Designing an antibody against a Pseudomonadales thioredoxin

A tryptophan, set in a loop just ahead of the Cys-x-x-Cys motif, is the most distinctive residue of this site. The target is a thiol-disulfide isomerase or thioredoxin from Pseudomonadales, and the binder is an antibody Fv. Every structure and binding outcome here comes from computational prediction, not measurement.

Target sequence: MLNIWATWCLPCREEMPTLDSLQAQLGGEQFEVVALSVDHAGISVVEKFYRKTGIQHLRQYIDPSTLATSTLGIEGVPTTLLIDHNGREIGRLVGAAEWDSPAMMDLMTRAIDGIRN

Starting design: VH: QVQLVQSGAEVKKPGSSVKVSCKASGGTLEFFLISWVRQAPGQGLEWMGWIEADDGKTNYAQKFQGRVIITADESSNTAYMELNSLKSEDTAVYYCAKIKYFYYFGDRKPYNMYMAIWGQGTMVTVSS VL: DIVLTQTPLSLPVSLGDQASISCRSSQSLLNSNGNNLLHWYLQKPGQSPKLLIYKASNRYSGVPDRFSGSGSGTDFTLKISRVEAEDLGVYFCSQMSYDTPSTFGAGTKLELK

Computed backbone of the complex, before any changes:
């Protein structure tokens, strides 16, 4: 799962704890939540946000050039892509979500099980 | 999950003011865009304004400009709506609502806005 | 201000009926990004409004699939395929954007015959 966000994006900041929870519950060799920041100010603003909000399980990633977002046709934040083990996009959600909700947990669990099969 | 809990019903006299509170739980108010909407008895919904809670930036409906003050207090996780110079026509249920939105690159203003989560409402009665 | 006109204002139904509610906007609600900024809310008796449909056709979380929204530009429709008792109340269409005042339709009361 690839999440495109920025520290200045309020709906992004709001959903980040639910992504951290999803990573804590489902993260492993088959599944990772990659929260990719597009902040131009550098990784330090991401680190400050993680410390302030208590993010514990998400790794810190940044692409200040926005080259990856342009290549993937991402128009804004927050945007989340579900990517399979071959690097193919199999789903996209534009806007914030409650990523650790029971419905979302079930969806991601089924996606992971589909990879194993 | 985010919830919005509003202060209790109030009875006011014409010419006075009312201040309704909207306390957030299950989320951090600083990250919210909060809208205020009212509904007179037996009537439809009327938008009053919103606040970006992080920096206190407000936008008011023209009808309420000069009479409404919307504020946010990060320390209490609570937004407020104050309506001054009350008239009998201001008798209504007042709602707060959390707006969901999106940012397009190249323009840092909210897009695709809708009121996703509503408070329970606060009845304000203005009578002599 | 953008005026939203709902029809009908009152819609008597029997349980199990299909219901259809129209909302017409005085201006196009289709933005430059291809999104229709028209939303539907249900207010049950004694309750606050609750979001049903956002951006014309997207069901909000927890909303049953018997609710569907359609339309574009100036003409929008909310449909309920099989009305249940918990669907009774007043339905509002609404538009909201950063640069314009938010407005609501007058409401459609869905009630038993």
């Amino acid at each position: 799962m690839l999440n495109i966000w920025a520290t200045w994006c309020l709906p992004c900041r709001e959903e980040m704890p639910t992504l951290d929870s999803l990573q804590a519950q489902l993260g492993g060799e088959q599944f990772e939540v990659v929260a990719l920041s597009v902040d131009h100010a550098g990784i330090s603003v991401v680190e400050k946000f993680y410390r302030k909000t208590g993010i514990q399980h998400l790794r810190q990633y940044i692409d200040p050039s926005t080259l990856a977002t342009s290549t993937l046709g991402i128009e804004g934040v927050p945007t989340t892509l579900l990517i399979d083990h071959n690097g193919r996009e199999i789903g996209r959600l534009v806007g914030a979500a409650e990523w650790d909700s029971p419905a979302m947990m079930d969806l991601m669990t089924r996606a992971i099980d589909g990879i194993r099969n | 999950q985010v919830q919005l809990v509003q202060s209790g019903a109030e009875v006011k006299k014409p010419g006075s003011s009312v201040k309704v509170s909207c306390k957030a739980s299950g989320g951090t108010l600083e990250f919210f865009l909060i809208s205020w909407v009212r509904q007179a008895p037996g009537q439809g919904l009327e938008w009053m304004g919103w606040i970006e809670a992080d920096d206190g930036k407000t936008n008011y409906a023209q009808k309420f400009q000069g009479r409404v003050i919307i504020t946010a207090d990060e320390s209490s996780n609570t937004a407020y709506m104050e309506l001054n110079s009350l008239k009998s026509e201001d008798t209504a249920v007042y709602y707060c609502a959390k707006i969901k939105y999106f940012y397009y690159f190249g323009d840092r203003k909210p897009y695709n806005m809708y009121m996703a989560i509503w408070g329970q409402g606060t009845m304000v009665t203005v009578s002599s | 201000d953008i005026v939203l006109t709902q029809t009908p204002l009152s819609l008597p139904v029997s349980l199990g009926d299909q219901a259809s509610i129209s909302c017409r906007s005085s201006q196009s609600l289709l933005n430059s990004n291809g999104n229709n900024l028209l939303h539907w809310y249900l207010q049950k008796p004694g309750q606050s409004p609750k979001l049903l449909i956002y951006k014309a056709s997207n069901r909000y979380s927890g909303v049953p699939d018997r609710f569907s929204g359609s339309g574009s530009g100036t003409d929008f429709t909310l449909k309920i395929s099989r009305v249940e008792a918990e669907d009774l109340g007043v339905y509002f269409c609404s538009q909201m954007s950063y640069d314009t005042p938010s407005t609501f339709g007058a409401g459609t009361k869905l009630e038993l015959k």

Numbering runs sequentially along each chain, without an antibody scheme. Binder residues are marked heavy or light. Each trial modifies the incumbent, the best design so far, and is compared with it.

1. What happens when heavy Leu33, in CDR-H1, changes to Ala? Result: The design ranks far worse, and the incumbent stays. The leucine has no stable target contact, yet the variant cannot be placed on the target with confidence. The larger side chain may support the binding loops from within.

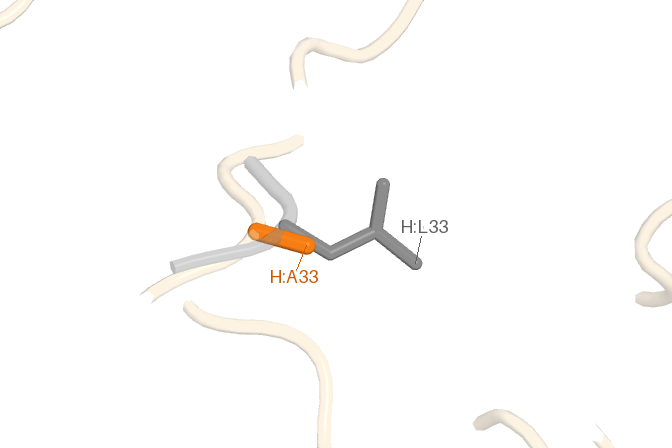
Heavy Leu33 to Ala, with the old side chain gray and the new one orange; target residues, blue in close-ups, are too distant to appear. Dashes in these pictures mark polar contacts in a single prediction; the text follows the consensus of the predictions, so the two can differ.

2. How do heavy Thr28 to Arg in CDR-H1, and heavy Tyr103 to Ser and Phe105 to Leu in CDR-H3, fare together? Result: Predicted binding is improved, and all three carry forward. Heavy Ser103 gives up the tyrosine's packing against target Trp8, Cys9 and Pro11 but keeps the backbone hydrogen bond to target Val77, which needs no ring. Heavy Leu105 retains the phenylalanine's contacts, including a backbone bond to target Glu75, and adds target Trp8. Heavy Arg28 newly grazes target Thr53, while heavy Phe102 leaves target Val77 and Pro78. No single substitution can be credited.

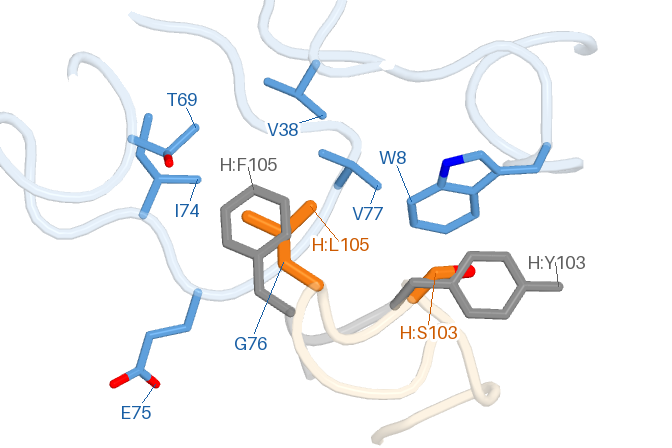
Heavy Phe105 to Leu and Tyr103 to Ser, with target Trp8, Ile74, Glu75 and Val77.

3. What follows from heavy Phe32 to Leu, Ala53 to Gly and Lys100 to Arg, one in each heavy CDR? Result: This design ranks better and becomes the incumbent. Heavy Arg100 hydrogen bonds to the backbone of target Ala96, which the lysine only brushes. Heavy Leu32 still rests against target Glu14, and heavy position 53 has no lasting contact either way. The new bond is a tempting explanation, but this trial does not isolate it.

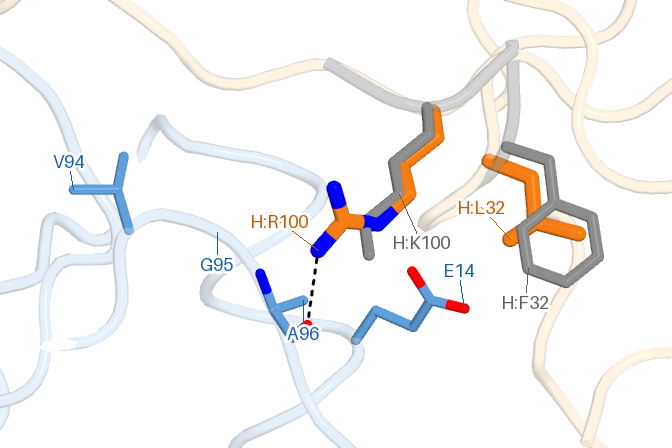
Heavy Phe32 to Leu and Lys100 to Arg, with target Glu14, Val94, Gly95 and Ala96.

4. What do heavy Phe102 to Tyr, Tyr104 to Thr and Arg108 to Gly do in CDR-H3? Result: Predicted binding is reduced, so none is kept. Heavy position 102 still meets target Gly76 and Val94. However, heavy Thr104 only skims target Glu75 and heavy Gly108 only skims target Trp8, where the larger residues pack. Heavy Leu105 also loses that tryptophan, so poorer coverage of its ring may contribute.

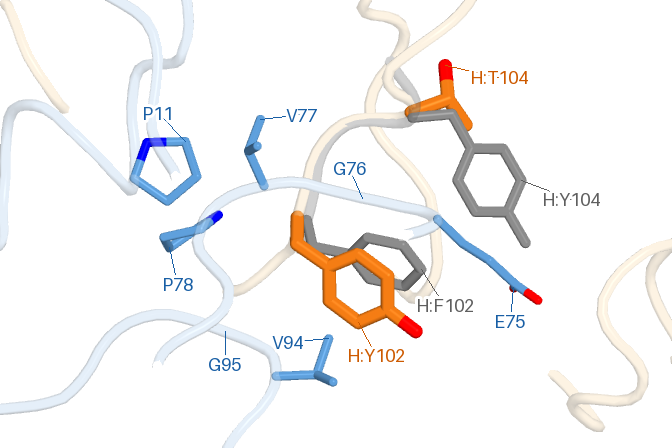
Heavy Phe102 to Tyr and Tyr104 to Thr, with target Glu75, Gly76 and Val94.

5. What about heavy Arg108 to Glu alone? Result: It ranks far worse and is discarded. The arginine lies against target Trp8, whereas the glutamate variant yields no reliable binding arrangement. Aromatic faces attract cations, so the positive charge plausibly matters here.

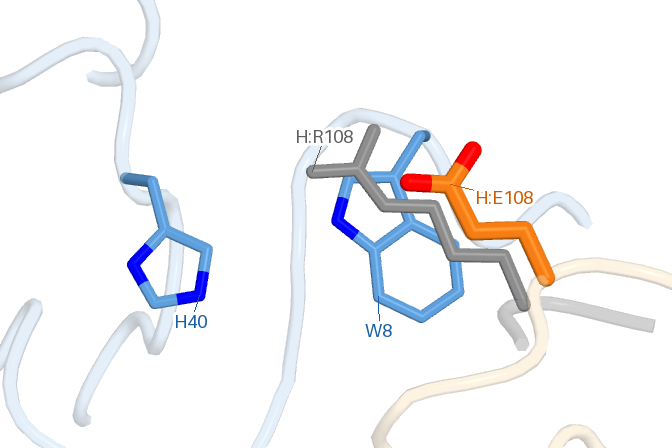
Heavy Arg108 to Glu, with target Trp8 and His40.

6. How does heavy Phe102 to Leu compare? Result: Predicted binding is improved, giving a new incumbent. The side chain keeps target Val94 and trades target Gly76 for Gly95. Heavy Tyr111 takes over the Gly76 contact, while heavy Leu105 loses target Trp8. An aliphatic side chain may fit beside the valine more easily than a rigid ring.

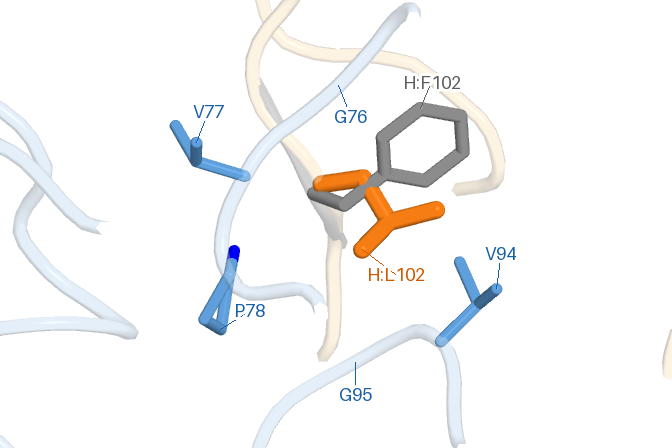
Heavy Phe102 to Leu, with target Gly76, Val94 and Gly95.

7. What is the effect of heavy Lys98 to Arg with Arg108 to Tyr, both in CDR-H3? Result: The pair ranks far worse and is dropped. Locally little changes: heavy Arg98 keeps the salt bridge to target Glu14, and heavy Tyr108 still meets target Trp8. Elsewhere, heavy Gln1 and Arg100 lose their hydrogen bonds to target Glu98 and Ala96, and heavy Leu32 leaves target Glu14. This suggests a shifted interface, which either substitution could cause.

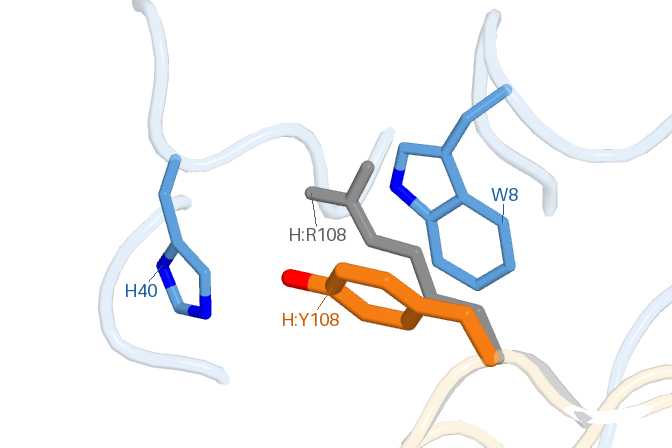
Heavy Arg108 to Tyr, with target Trp8 and His40.

8. How do heavy Gly53 to Ala and Asp54 to Leu fare in CDR-H2? Result: The design ranks worse, and the incumbent stands. Heavy position 53 remains without steady contact, and heavy Leu54 meets target Leu10 as the aspartate does. Heavy Glu30 loses its salt bridge to target Arg13, and heavy Leu32 loses target Glu14. Removing a negative charge near that arginine may be part of the cost.

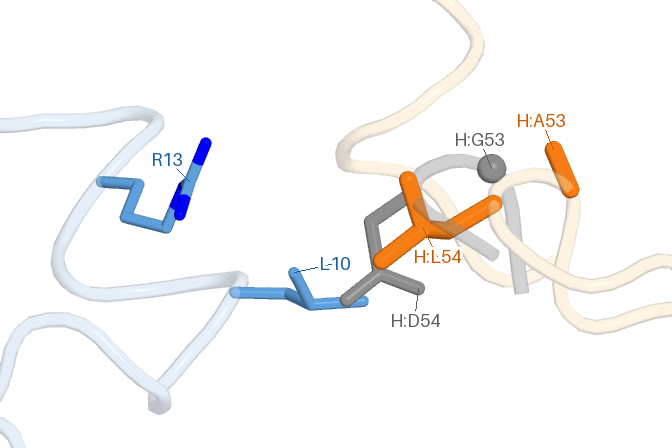
Heavy Asp54 to Leu and Gly53 to Ala, with target Leu10 and Arg13.

9. What comes of heavy Arg28 to Lys, Phe31 to Thr and Leu32 to Asp in CDR-H1? Result: Predicted binding is greatly reduced, and none carries forward. Heavy Asp32 puts a negative charge beside target Glu14, probably turning packing into repulsion. Heavy Thr31 misses target Phe49, which the ring reaches, and heavy Lys28 loses the arginine's faint contacts. The hydrogen bonds to target Ala96 and Glu98 also vanish, although light Asn33 gains one to target Glu75. The blame may be shared.

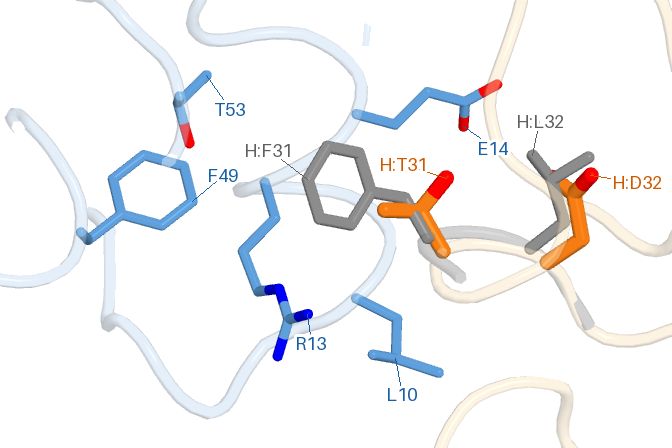
Heavy Phe31 to Thr and Leu32 to Asp, with target Arg13, Glu14 and Phe49.

10. What does the reversion heavy Arg100 to Lys do? Result: Predicted binding is essentially unchanged, and arginine stays. Lysine now makes the same hydrogen bond to the backbone of target Ala96, so either donor appears to serve. New contacts, heavy Leu105 with target Trp8 and light Asn33 with target Glu75, bring no clear advantage.

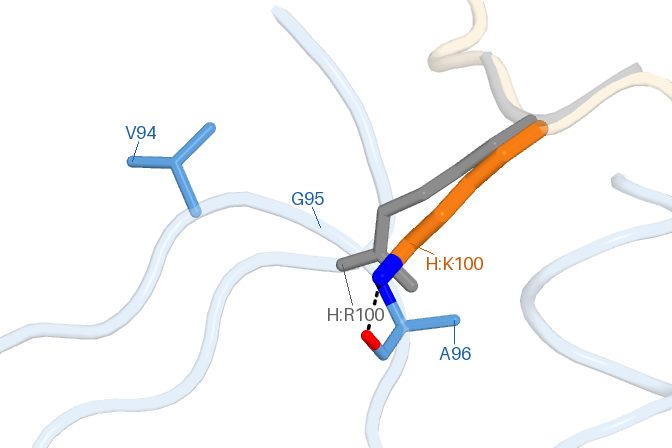
Heavy Arg100 to Lys, with target Val94, Gly95 and Ala96.

11. How does CDR-H3 respond to heavy Tyr101 to Leu, Leu102 to Thr and Tyr104 to Leu? Result: The variant ranks far worse and is set aside. Heavy position 101 keeps target Pro11, and heavy position 104 remains marginal. Heavy Thr102 moves from target Val94 and Gly95 to Gly76 and Val77, and target Arg13 switches its salt bridge from heavy Glu30 to heavy Asp54. Lost hydrophobic contact with target Val94 is a possible cause, though it is not isolated.

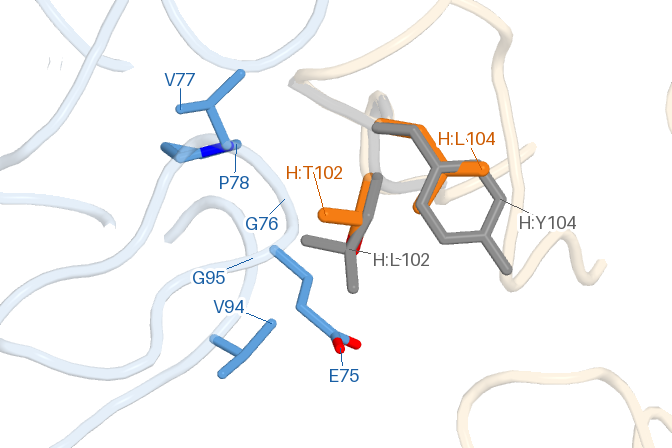
Heavy Leu102 to Thr and Tyr104 to Leu, with target Glu75, Gly76, Val77 and Val94.

12. What happens with light Ser97 to Asp in CDR-L3? Result: It ranks about the same and is not adopted. Neither residue holds a contact with the target, which probably explains the tolerance.

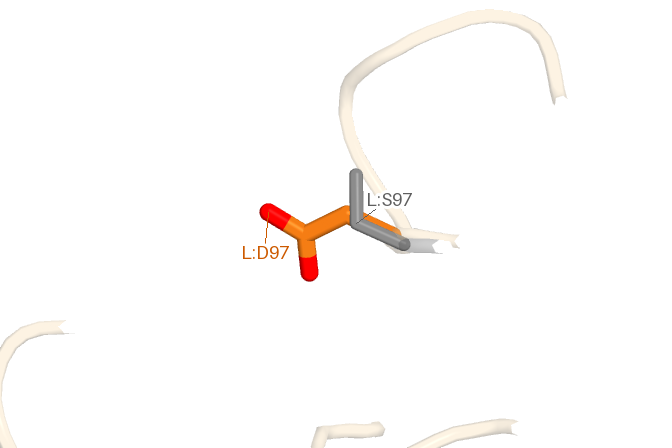
Light Ser97 to Asp, with no target residue near enough to draw.

13. What follows from heavy Tyr111 to Phe in CDR-H3? Result: Predicted binding is about unchanged, so tyrosine remains. Both rings lie against target Gly76, suggesting that the hydroxyl is dispensable. Heavy Glu30 loses its salt bridge to target Lys52, and heavy Leu105 its backbone bond to target Glu75, without evident cost.

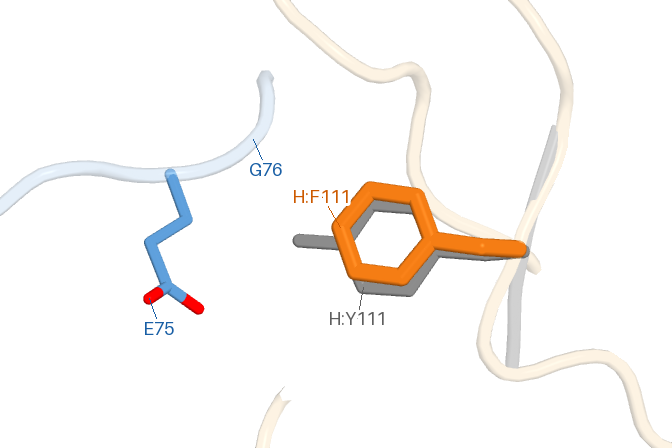
Heavy Tyr111 to Phe, with target Glu75 and Gly76.

14. How do heavy Tyr101 to His and Gly106 to Lys fare in CDR-H3? Result: Together they rank better, and both are kept. Heavy His101 preserves the packing against target Pro11, and heavy position 106 has no stable contact before or after. Heavy Leu105 regains target Trp8, and light Asn33 bonds to target Glu75. The same gains accompany no change in trial 10, so the contacts leave this result unexplained.

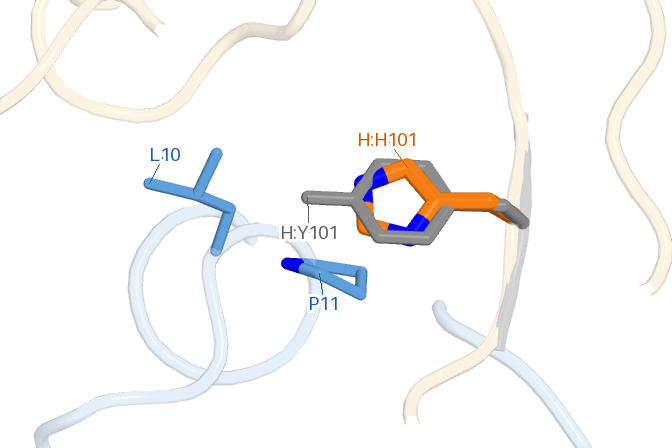
Heavy Tyr101 to His, with target Leu10 and Pro11.

15. What is the effect of heavy Leu102 to Met? Result: The two designs rank about level, and leucine stays. Methionine reaches target Gly76, Val77 and Gly95 in addition to the leucine's partner, Val94. A flexible hydrophobic side chain seems sufficient, with little gained from extra reach.

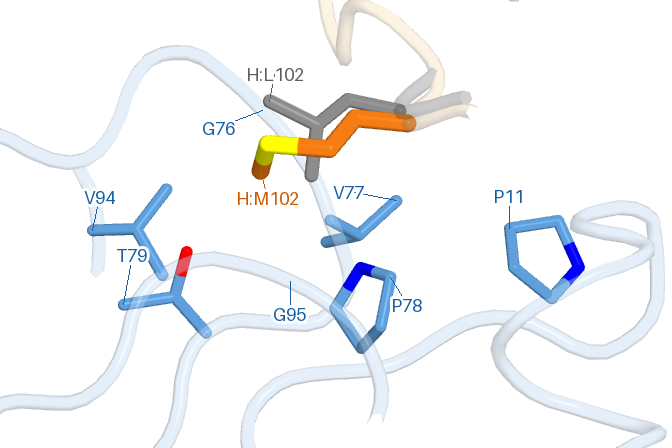
Heavy Leu102 to Met, with target Gly76, Val77, Val94 and Gly95.

The best design overall is that of trial 14, which ranks far better than the start and has a confidently predicted interface. It carries heavy Thr28 to Arg, Phe32 to Leu, Ala53 to Gly, Lys100 to Arg, Tyr101 to His, Phe102 to Leu, Tyr103 to Ser, Phe105 to Leu and Gly106 to Lys.

Final design: VH: QVQLVQSGAEVKKPGSSVKVSCKASGGRLEFLLISWVRQAPGQGLEWMGWIEGDDGKTNYAQKFQGRVIITADESSNTAYMELNSLKSEDTAVYYCAKIRHLSYLKDRKPYNMYMAIWGQGTMVTVSS VL: DIVLTQTPLSLPVSLGDQASISCRSSQSLLNSNGNNLLHWYLQKPGQSPKLLIYKASNRYSGVPDRFSGSGSGTDFTLKISRVEAEDLGVYFCSQMSYDTPSTFGAGTKLELK

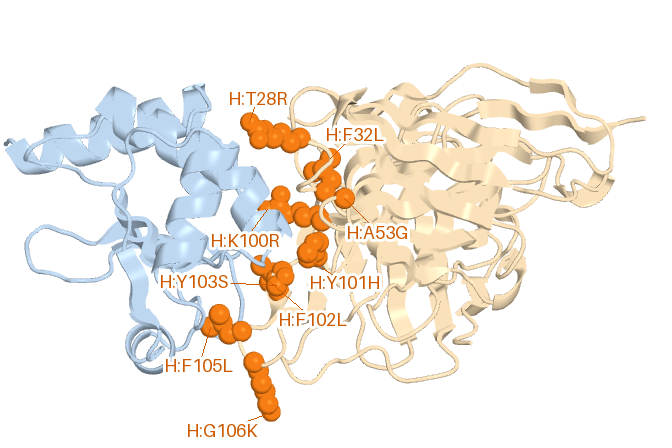
The final complex, with the target pale blue, the binder pale orange and side chains that differ from the start as orange spheres.

The predictions favor an interface led by heavy CDR-H3, with positions 103 and 105 bonding backbone to backbone with target Val77 and Glu75. Serine and leucine serve there. They also favor Leu or Met at heavy 102 against target Val94, and Arg at heavy 108 against target Trp8. Heavy 100 accepts Arg or Lys, and heavy 111 Tyr or Phe.

Along the target's helices, the favored design matches charges: heavy Glu30 and Asp54 face target Arg13, and heavy Lys98 faces target Glu14, with heavy Phe31 and Leu32 packing alongside. The predictions argue most directly against Ala at heavy 33 and Glu at heavy 108. Less certainly, because they occur only in combinations, they argue against Asp at heavy 32, Leu at heavy 54, Arg at heavy 98 and Thr at heavy 31 or 102.